The target is an integron gene cassette protein from Pseudomonadota.

Target sequence: MEAEDFYKETSIKITLGHLLLAWEVLSDKFSDLQSHDSLSEEERRAIWGLADLLENSLAENGVTEKPQAEWAALISKAKEYMKTVPVDFLE

Starting minibinder sequence: SREFTIRMIAKIIRNAESKEEAIQRLKNARDWYRVYAEKAAEKLARLGEEDELLRAYLEKAYGRRSFNAESLQAVIRELEAQ

A model of the two together, with the target as the first chain:
């Protein structure tokens, strides 16, 4: 793998429910002081960079345009959705 | 970035079926960014000085979310003045 290969942009597909929960975990729970003591500086930069990208993706998908009062219910619905996703067949 | 914020606002306005719907969606987005800017500020207020990297991340998140909220509010004022 050549050094310039690290600058190659890639795409991933993720469901909106997965995106929502992943964003909440990375942006809220993972920014707790105790949750990242075992990670290097480079690893923390990678994770928080990803959280920023996911936040922008939420905005691009209109999730941030919903009434604030609906947010807790939206998170709960996303959690119920994720219970239905097969662990061995996440595609 | 300023480019993302401009694109986001333009998309909200383009996708709305009326000026009134656009204003409401912009207000909802403004409130969303204000809530999460406040959460970042609360974490910053509790953060000691020993974790400079976490502090830098939270400051960036606060700044970005605050900028988006302010930009949304400016467009709301402009549309309501029409």

All structures and binding effects here are computed rather than measured, and they could be mistaken.

The first variant makes the binder edits Asp51→Glu, in a loop, and Arg65→Lys, in helix 3. The original residues form salt bridges with target Arg44 and Glu55, respectively. Predicted binding falls far behind that of the running best, the starting design. No reliable pose emerges although both charges are preserved, so side-chain length or shape may matter.

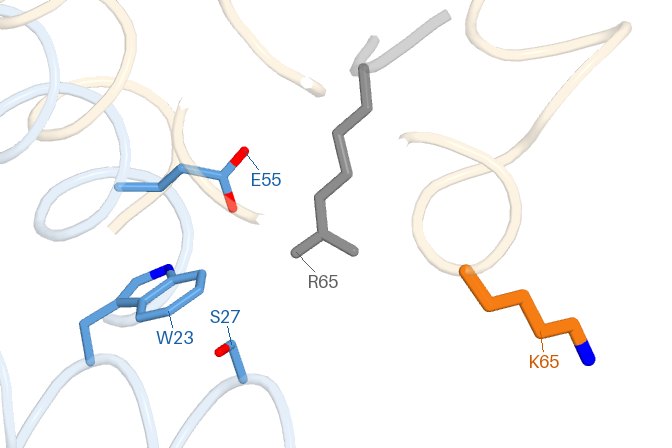
Arg65→Lys overlaid on the earlier pose, with the old side chain gray, the new one orange and target Trp23, Ser27 and Glu55 blue. Dashes in these pictures mark polar contacts in a single prediction; the text counts only contacts that most of the models share.

Val35→Ile alters a helix 2 residue resting on target Gln68, while Arg64→Trp in helix 3 removes salt bridges to target Asp52 and Glu55. The modelled complex is about equally stable. Ile35 additionally reaches target Trp71 and Trp64 hydrogen-bonds to target Asn56, perhaps offsetting the lost bridges.

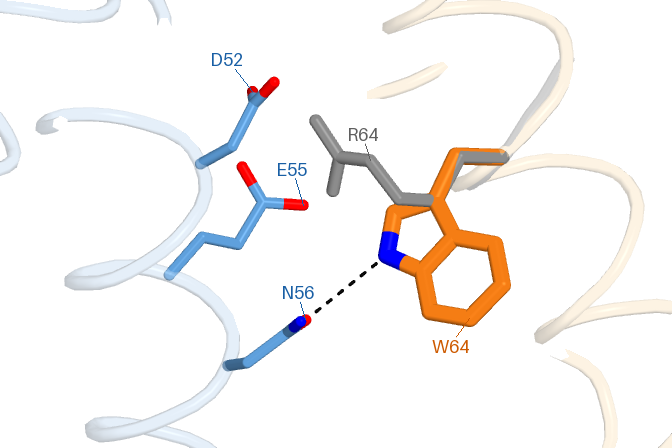
Arg64→Trp beside target Asp52, Glu55 and Asn56.

Tyr36→Gln replaces a helix 2 ring that lies against target Trp23 and hydrogen-bonds to Trp71, and Arg65→Tyr gives up the bridge to target Glu55. The binder is expected to attach about as firmly as before. Gln36 only grazes Trp23, but Tyr65 packs against Glu55 and hydrogen-bonds to it, suggesting that a neutral donor can stand in for the charge.

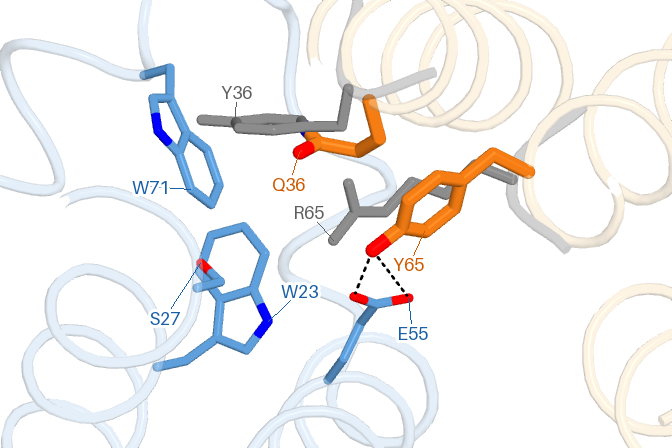
Arg65→Tyr and Tyr36→Gln with target Trp23, Ser27, Glu55 and Trp71.

Arg25→Leu in helix 2 and Arg65→Val remove salt bridges to target Glu65 and Glu55, respectively. The computed effect on binding is a large reduction. Both new side chains hardly reach their glutamates, and losing two charge pairs without polar replacements is a plausible cause.

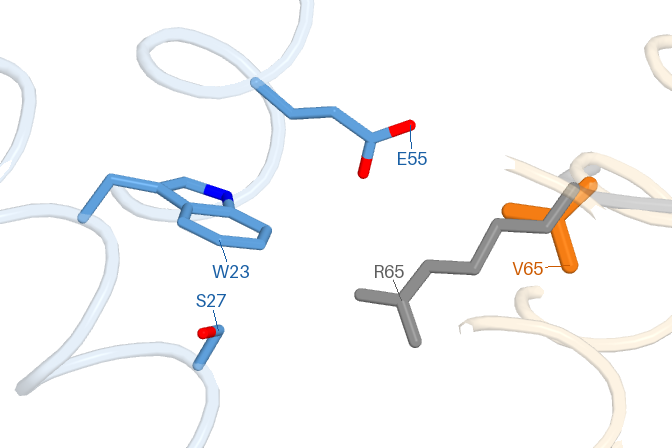
Arg65→Val near target Trp23, Ser27 and Glu55.

Leu54→Asp changes a helix 3 residue packed against target Ser31 and Trp48, and Arg64→Ile removes the bridges to target Asp52 and Glu55. Swapped into the running best, the pair impairs predicted binding. Asp54 gains a hydrogen bond to target His36 and a bridge to Arg44, while Ile64 finds no lasting partner. Since tryptophan was tolerated at 64, lost nonpolar packing at 54 may contribute.

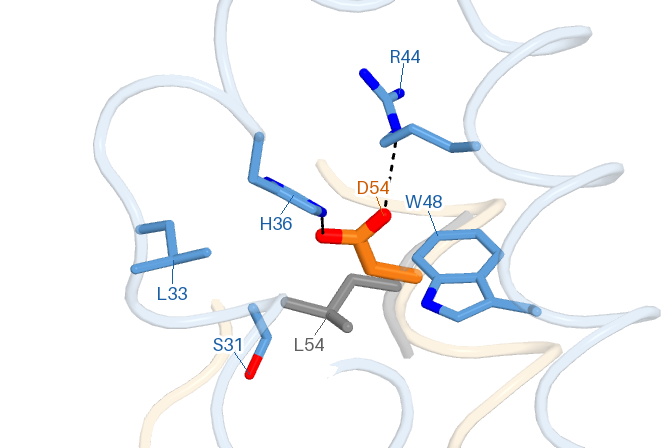
Leu54→Asp among target Ser31, Leu33, His36, Arg44 and Trp48.

The next variant combines Asn28→Phe with Leu54→Tyr. Asn28, in helix 2, hydrogen-bonds to the backbone of target Glu65 and touches Lys66, while Leu54 covers target Ser31 and Trp48. In modelled binding, this is neither a clear gain nor a clear loss. Phe28 trades the hydrogen bond for packing that extends to target Pro67, and Tyr54 keeps the leucine's partners, so both sites appear to have room for a ring.

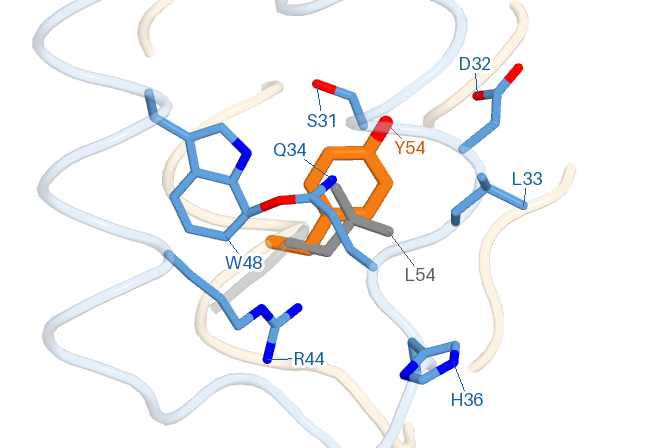
Leu54→Tyr with target Ser31, His36, Arg44 and Trp48.

Tyr36→Glu replaces the ring contacting target Trp23 and Trp71. With it comes Leu53→Trp, at a helix 3 position nestled against target Glu41, Arg44, Arg45 and Trp48. Predicted binding trails that of the running best. Glu36 still touches Trp23 but lacks the bond to Trp71, and Trp53 loses Arg45. A charge beside an aromatic surface or excess bulk at 53 could be responsible.

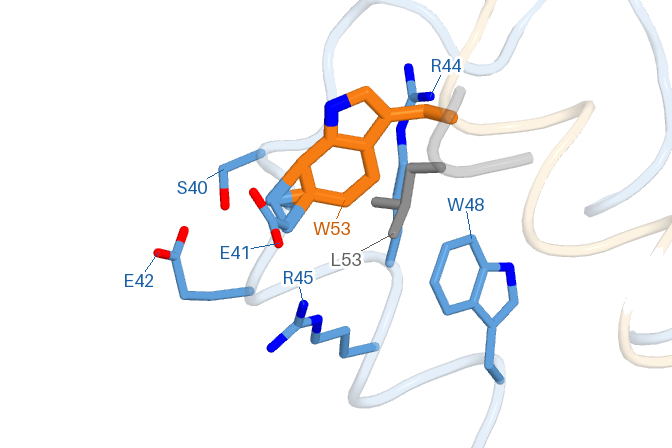
Leu53→Trp facing target Glu41, Arg44, Arg45 and Trp48.

Phe4→Tyr adds a hydroxyl to a helix 1 ring lying on target Asn56, Ala59 and Glu60, and Leu54→Phe enlarges the residue on target Ser31 and Trp48. The computed complex is much less stable. Phe54 retains both partners, whereas Tyr4 keeps only Asn56, and binder Lys60 loses its bridge to target Asp52. The earlier tolerance of a ring at 54 makes Tyr4 the likelier culprit, though it is not isolated.

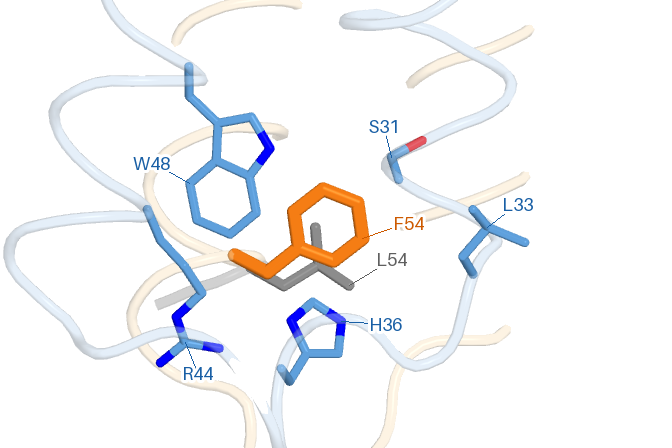
Leu54→Phe beside target Ser31, Leu33, Arg44 and Trp48.

Tyr36→Gln is now paired with Asp51→Glu, changing the residues that contact target Trp23 and Trp71 and bridge to target Arg44. The binder is predicted to attach far less firmly. The model cannot place it with confidence. Gln36 was tolerated alongside Tyr65, so suspicion falls on Glu51.

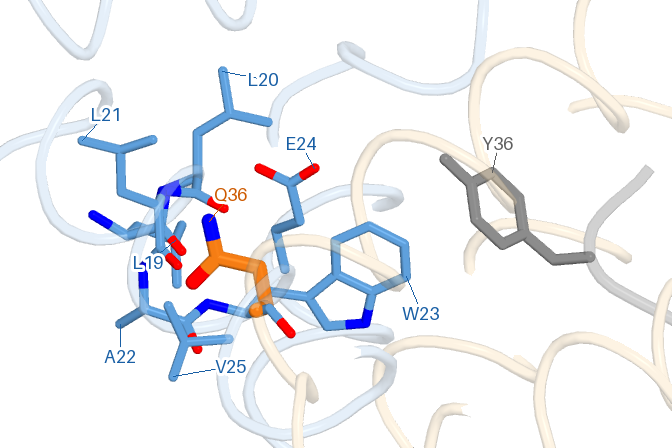
Tyr36→Gln overlaid on the earlier pose, near target Leu20, Trp23 and Glu24.

Asn28→Ser shortens the residue bonded to the backbone of target Glu65, and Asp51→Glu lengthens the partner of target Arg44. The effect on predicted binding is a steep reduction. Again there is no dependable pose, as with every Glu51 variant. The shorter aspartate may be needed to shape the binder's loop or to position its charge.

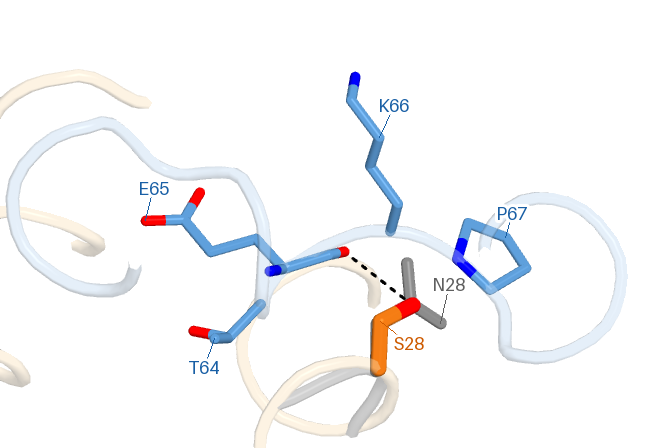
Asn28→Ser beside target Thr64, Glu65, Lys66 and Pro67.

Phe4→Ile replaces the ring on target Asn56, Ala59 and Glu60, and Arg65→Lys changes the partner of target Glu55. Together they severely impair modelled binding. Lys65 keeps its bridge, but Ile4 misses Ala59, binder Arg64 lets go of Glu55, and binder Ala29 loses its backbone hydrogen bond to target Thr64. A branched side chain at 4 may seat the binder less well, although lysine could share the blame.

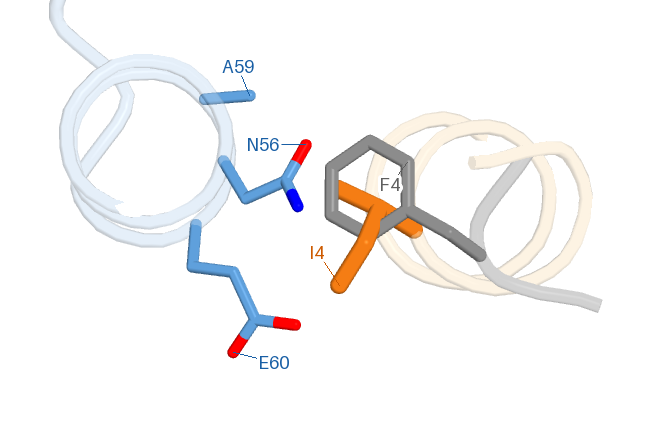
Phe4→Ile against target Asn56, Ala59 and Glu60.

Asp31→Leu changes a helix 2 residue that just brushes target Gln68, and Tyr57→Phe removes the hydroxyl from a helix 3 ring on target Trp48. Predicted binding is neither clearly ahead of the running best nor behind it. Leu31 packs against target Gln68 and Trp71, and Phe57 stays on Trp48. Binder Tyr36 loses its bond to Trp71, which may cancel any benefit of the added packing.

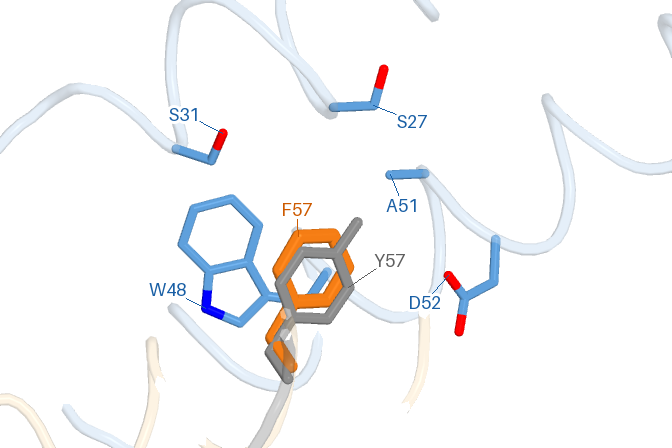
Tyr57→Phe with target Ser31, Trp48, Ala51 and Asp52.

Arg7→Lys alters a helix 1 residue in marginal contact with target Glu60, while Leu53→Glu puts a charge against target Glu41, Arg44, Arg45 and Trp48. Computed binding resembles that of the running best. Lys7 has no steady partner. Glu53 still packs on Trp48 and bridges to Arg45 but sits close to Glu41, so attraction and repulsion may balance.

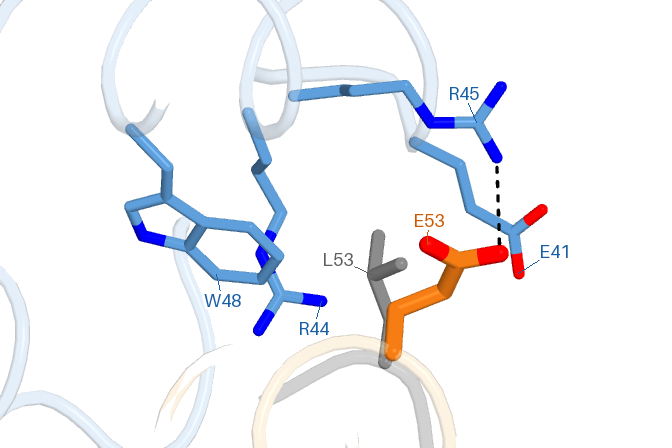
Leu53→Glu among target Glu41, Arg44, Arg45 and Trp48.

Trp32→Phe shrinks a helix 2 ring surrounded by target Trp23, Glu55, Thr64 and Trp71. It comes with Glu38→Gly, in the same helix, at a position with no consistent target contact. The modelled complex is more stable, and the variant becomes the running best, carrying both edits forward. Phe32 keeps all the tryptophan's partners, Gly38 has none, and binder Tyr36 loses its bond to Trp71. The smaller ring may fit more easily, but the contacts do not establish why the pair helps.

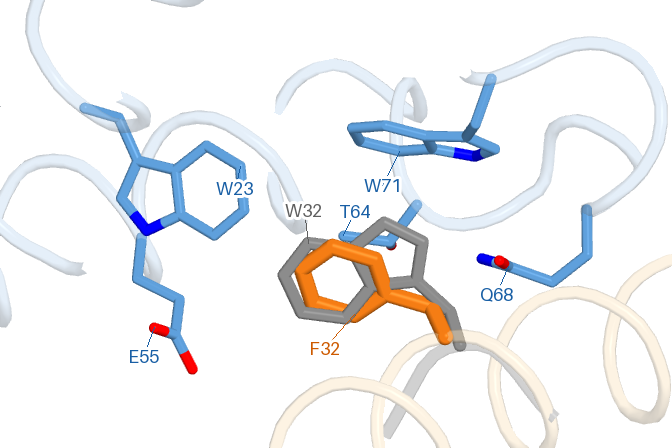
Trp32→Phe amid target Trp23, Glu55, Thr64, Gln68 and Trp71.

Ala56→Glu and Ala61→Leu enlarge two helix 3 residues, neither in steady contact with the target. The binder is expected to attach more firmly, and both edits join the running best. Glu56 touches nothing consistently and Leu61 only skims target Asp52. Elsewhere, binder Tyr57 gains a hydrogen bond to Asp52 and binder Lys43 one to the backbone of target Ser27, while Arg64 loses its bridge to target Glu55 and the leucines at 53 and 54 shed some packing. The benefit may be indirect, through how helix 3 sits.

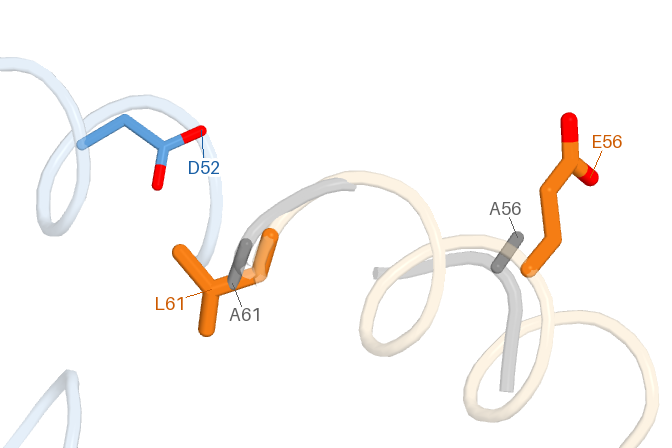
Ala61→Leu and Ala56→Glu, shown with target Asp52.

Phe4→Met replaces the ring on target Asn56, Ala59 and Glu60. Arg65→Glu reverses the charge of a residue that bridges to target Glu55 and now also hydrogen-bonds to Ser27. The predicted effect on binding is a large reduction. Met4 keeps the ring's partners, but the binder's new glutamate lies near target Glu55, making repulsion a likely contributor. Binder Arg46 also loses a bridge to target Asp32.

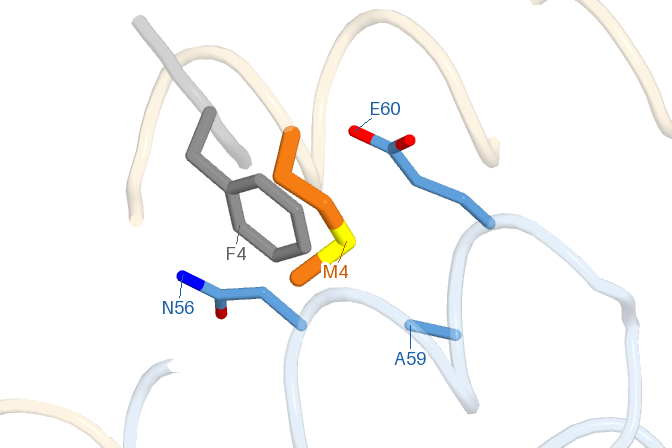
Phe4→Met against target Asn56, Ala59 and Glu60.

Phe4→Tyr and Leu54→Phe return on the updated running best, where Phe4 touches target Asn56, Ala59 and Glu60, and Leu54 only target Trp48. In computed binding, the pair is a step backward. Phe54 adds contact with target Ser31, and Tyr4 hydrogen-bonds to the backbone of Asn56 but again leaves Ala59 and Glu60. The new bond apparently does not repay the lost packing.

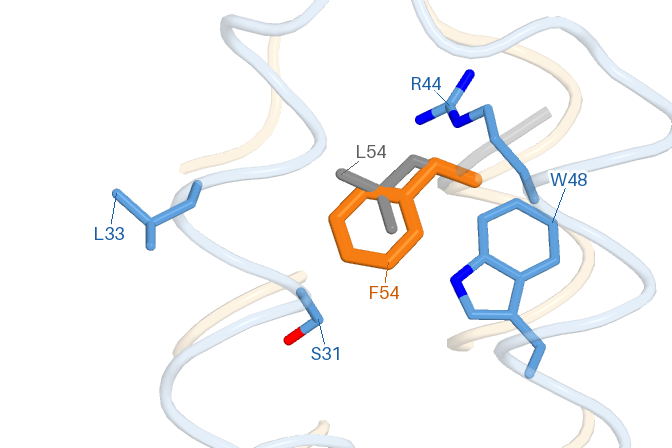
Leu54→Phe near target Ser31, Leu33, Arg44 and Trp48.

The best design overall carries Trp32→Phe, Glu38→Gly, Ala56→Glu and Ala61→Leu. It is predicted to bind better than the starting design, with a confidently modelled interface.

Final sequence: SREFTIRMIAKIIRNAESKEEAIQRLKNARDFYRVYAGKAAEKLARLGEEDELLREYLEKLYGRRSFNAESLQAVIRELEAQ

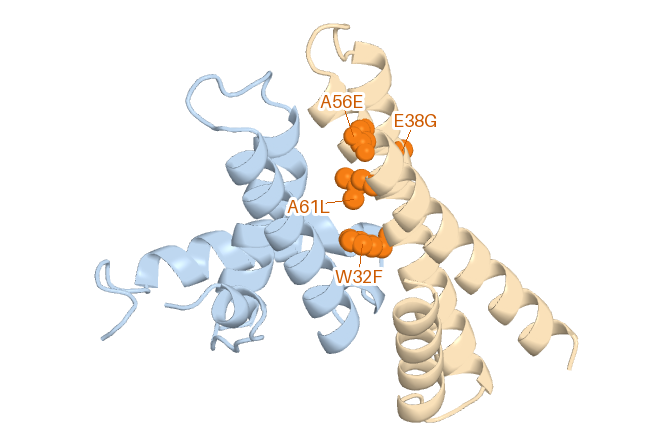
The final complex, with the target pale blue, the binder pale orange and side chains that differ from the start as orange spheres.

The predictions favor a binder that covers this target's tryptophans with nonpolar side chains and meets its acidic residues with positive charges or hydrogen-bond donors. Binder Phe32 sits between target Trp23 and Trp71, with Tyr36 also on Trp23, while Leu53, Leu54 and Tyr57 cover target Trp48. Phe4 is the preferred cover for target Asn56, Ala59 and Glu60. Among the charges, binder Arg25 pairs with target Glu65, Lys43 with Asp28, Arg46 with Asp32, Arg64 with Asp52 and Arg65 with Glu55, and binder Asp51 meets target Arg44. Glycine at 38, glutamate at 56 and leucine at 61 belong to the favored design despite making little or no contact.

Edits were only tested in pairs, so the cautions are inferences. The clearest is against glutamate at binder position 51. The predictions also disfavor variants that replace Phe4 or Arg25, put lysine, valine or glutamate at 65, or put aspartate at 54, and the combination of Glu36 with Trp53. Even an edit that preserves charge or adds a hydrogen bond can belong to a variant with weaker predicted binding.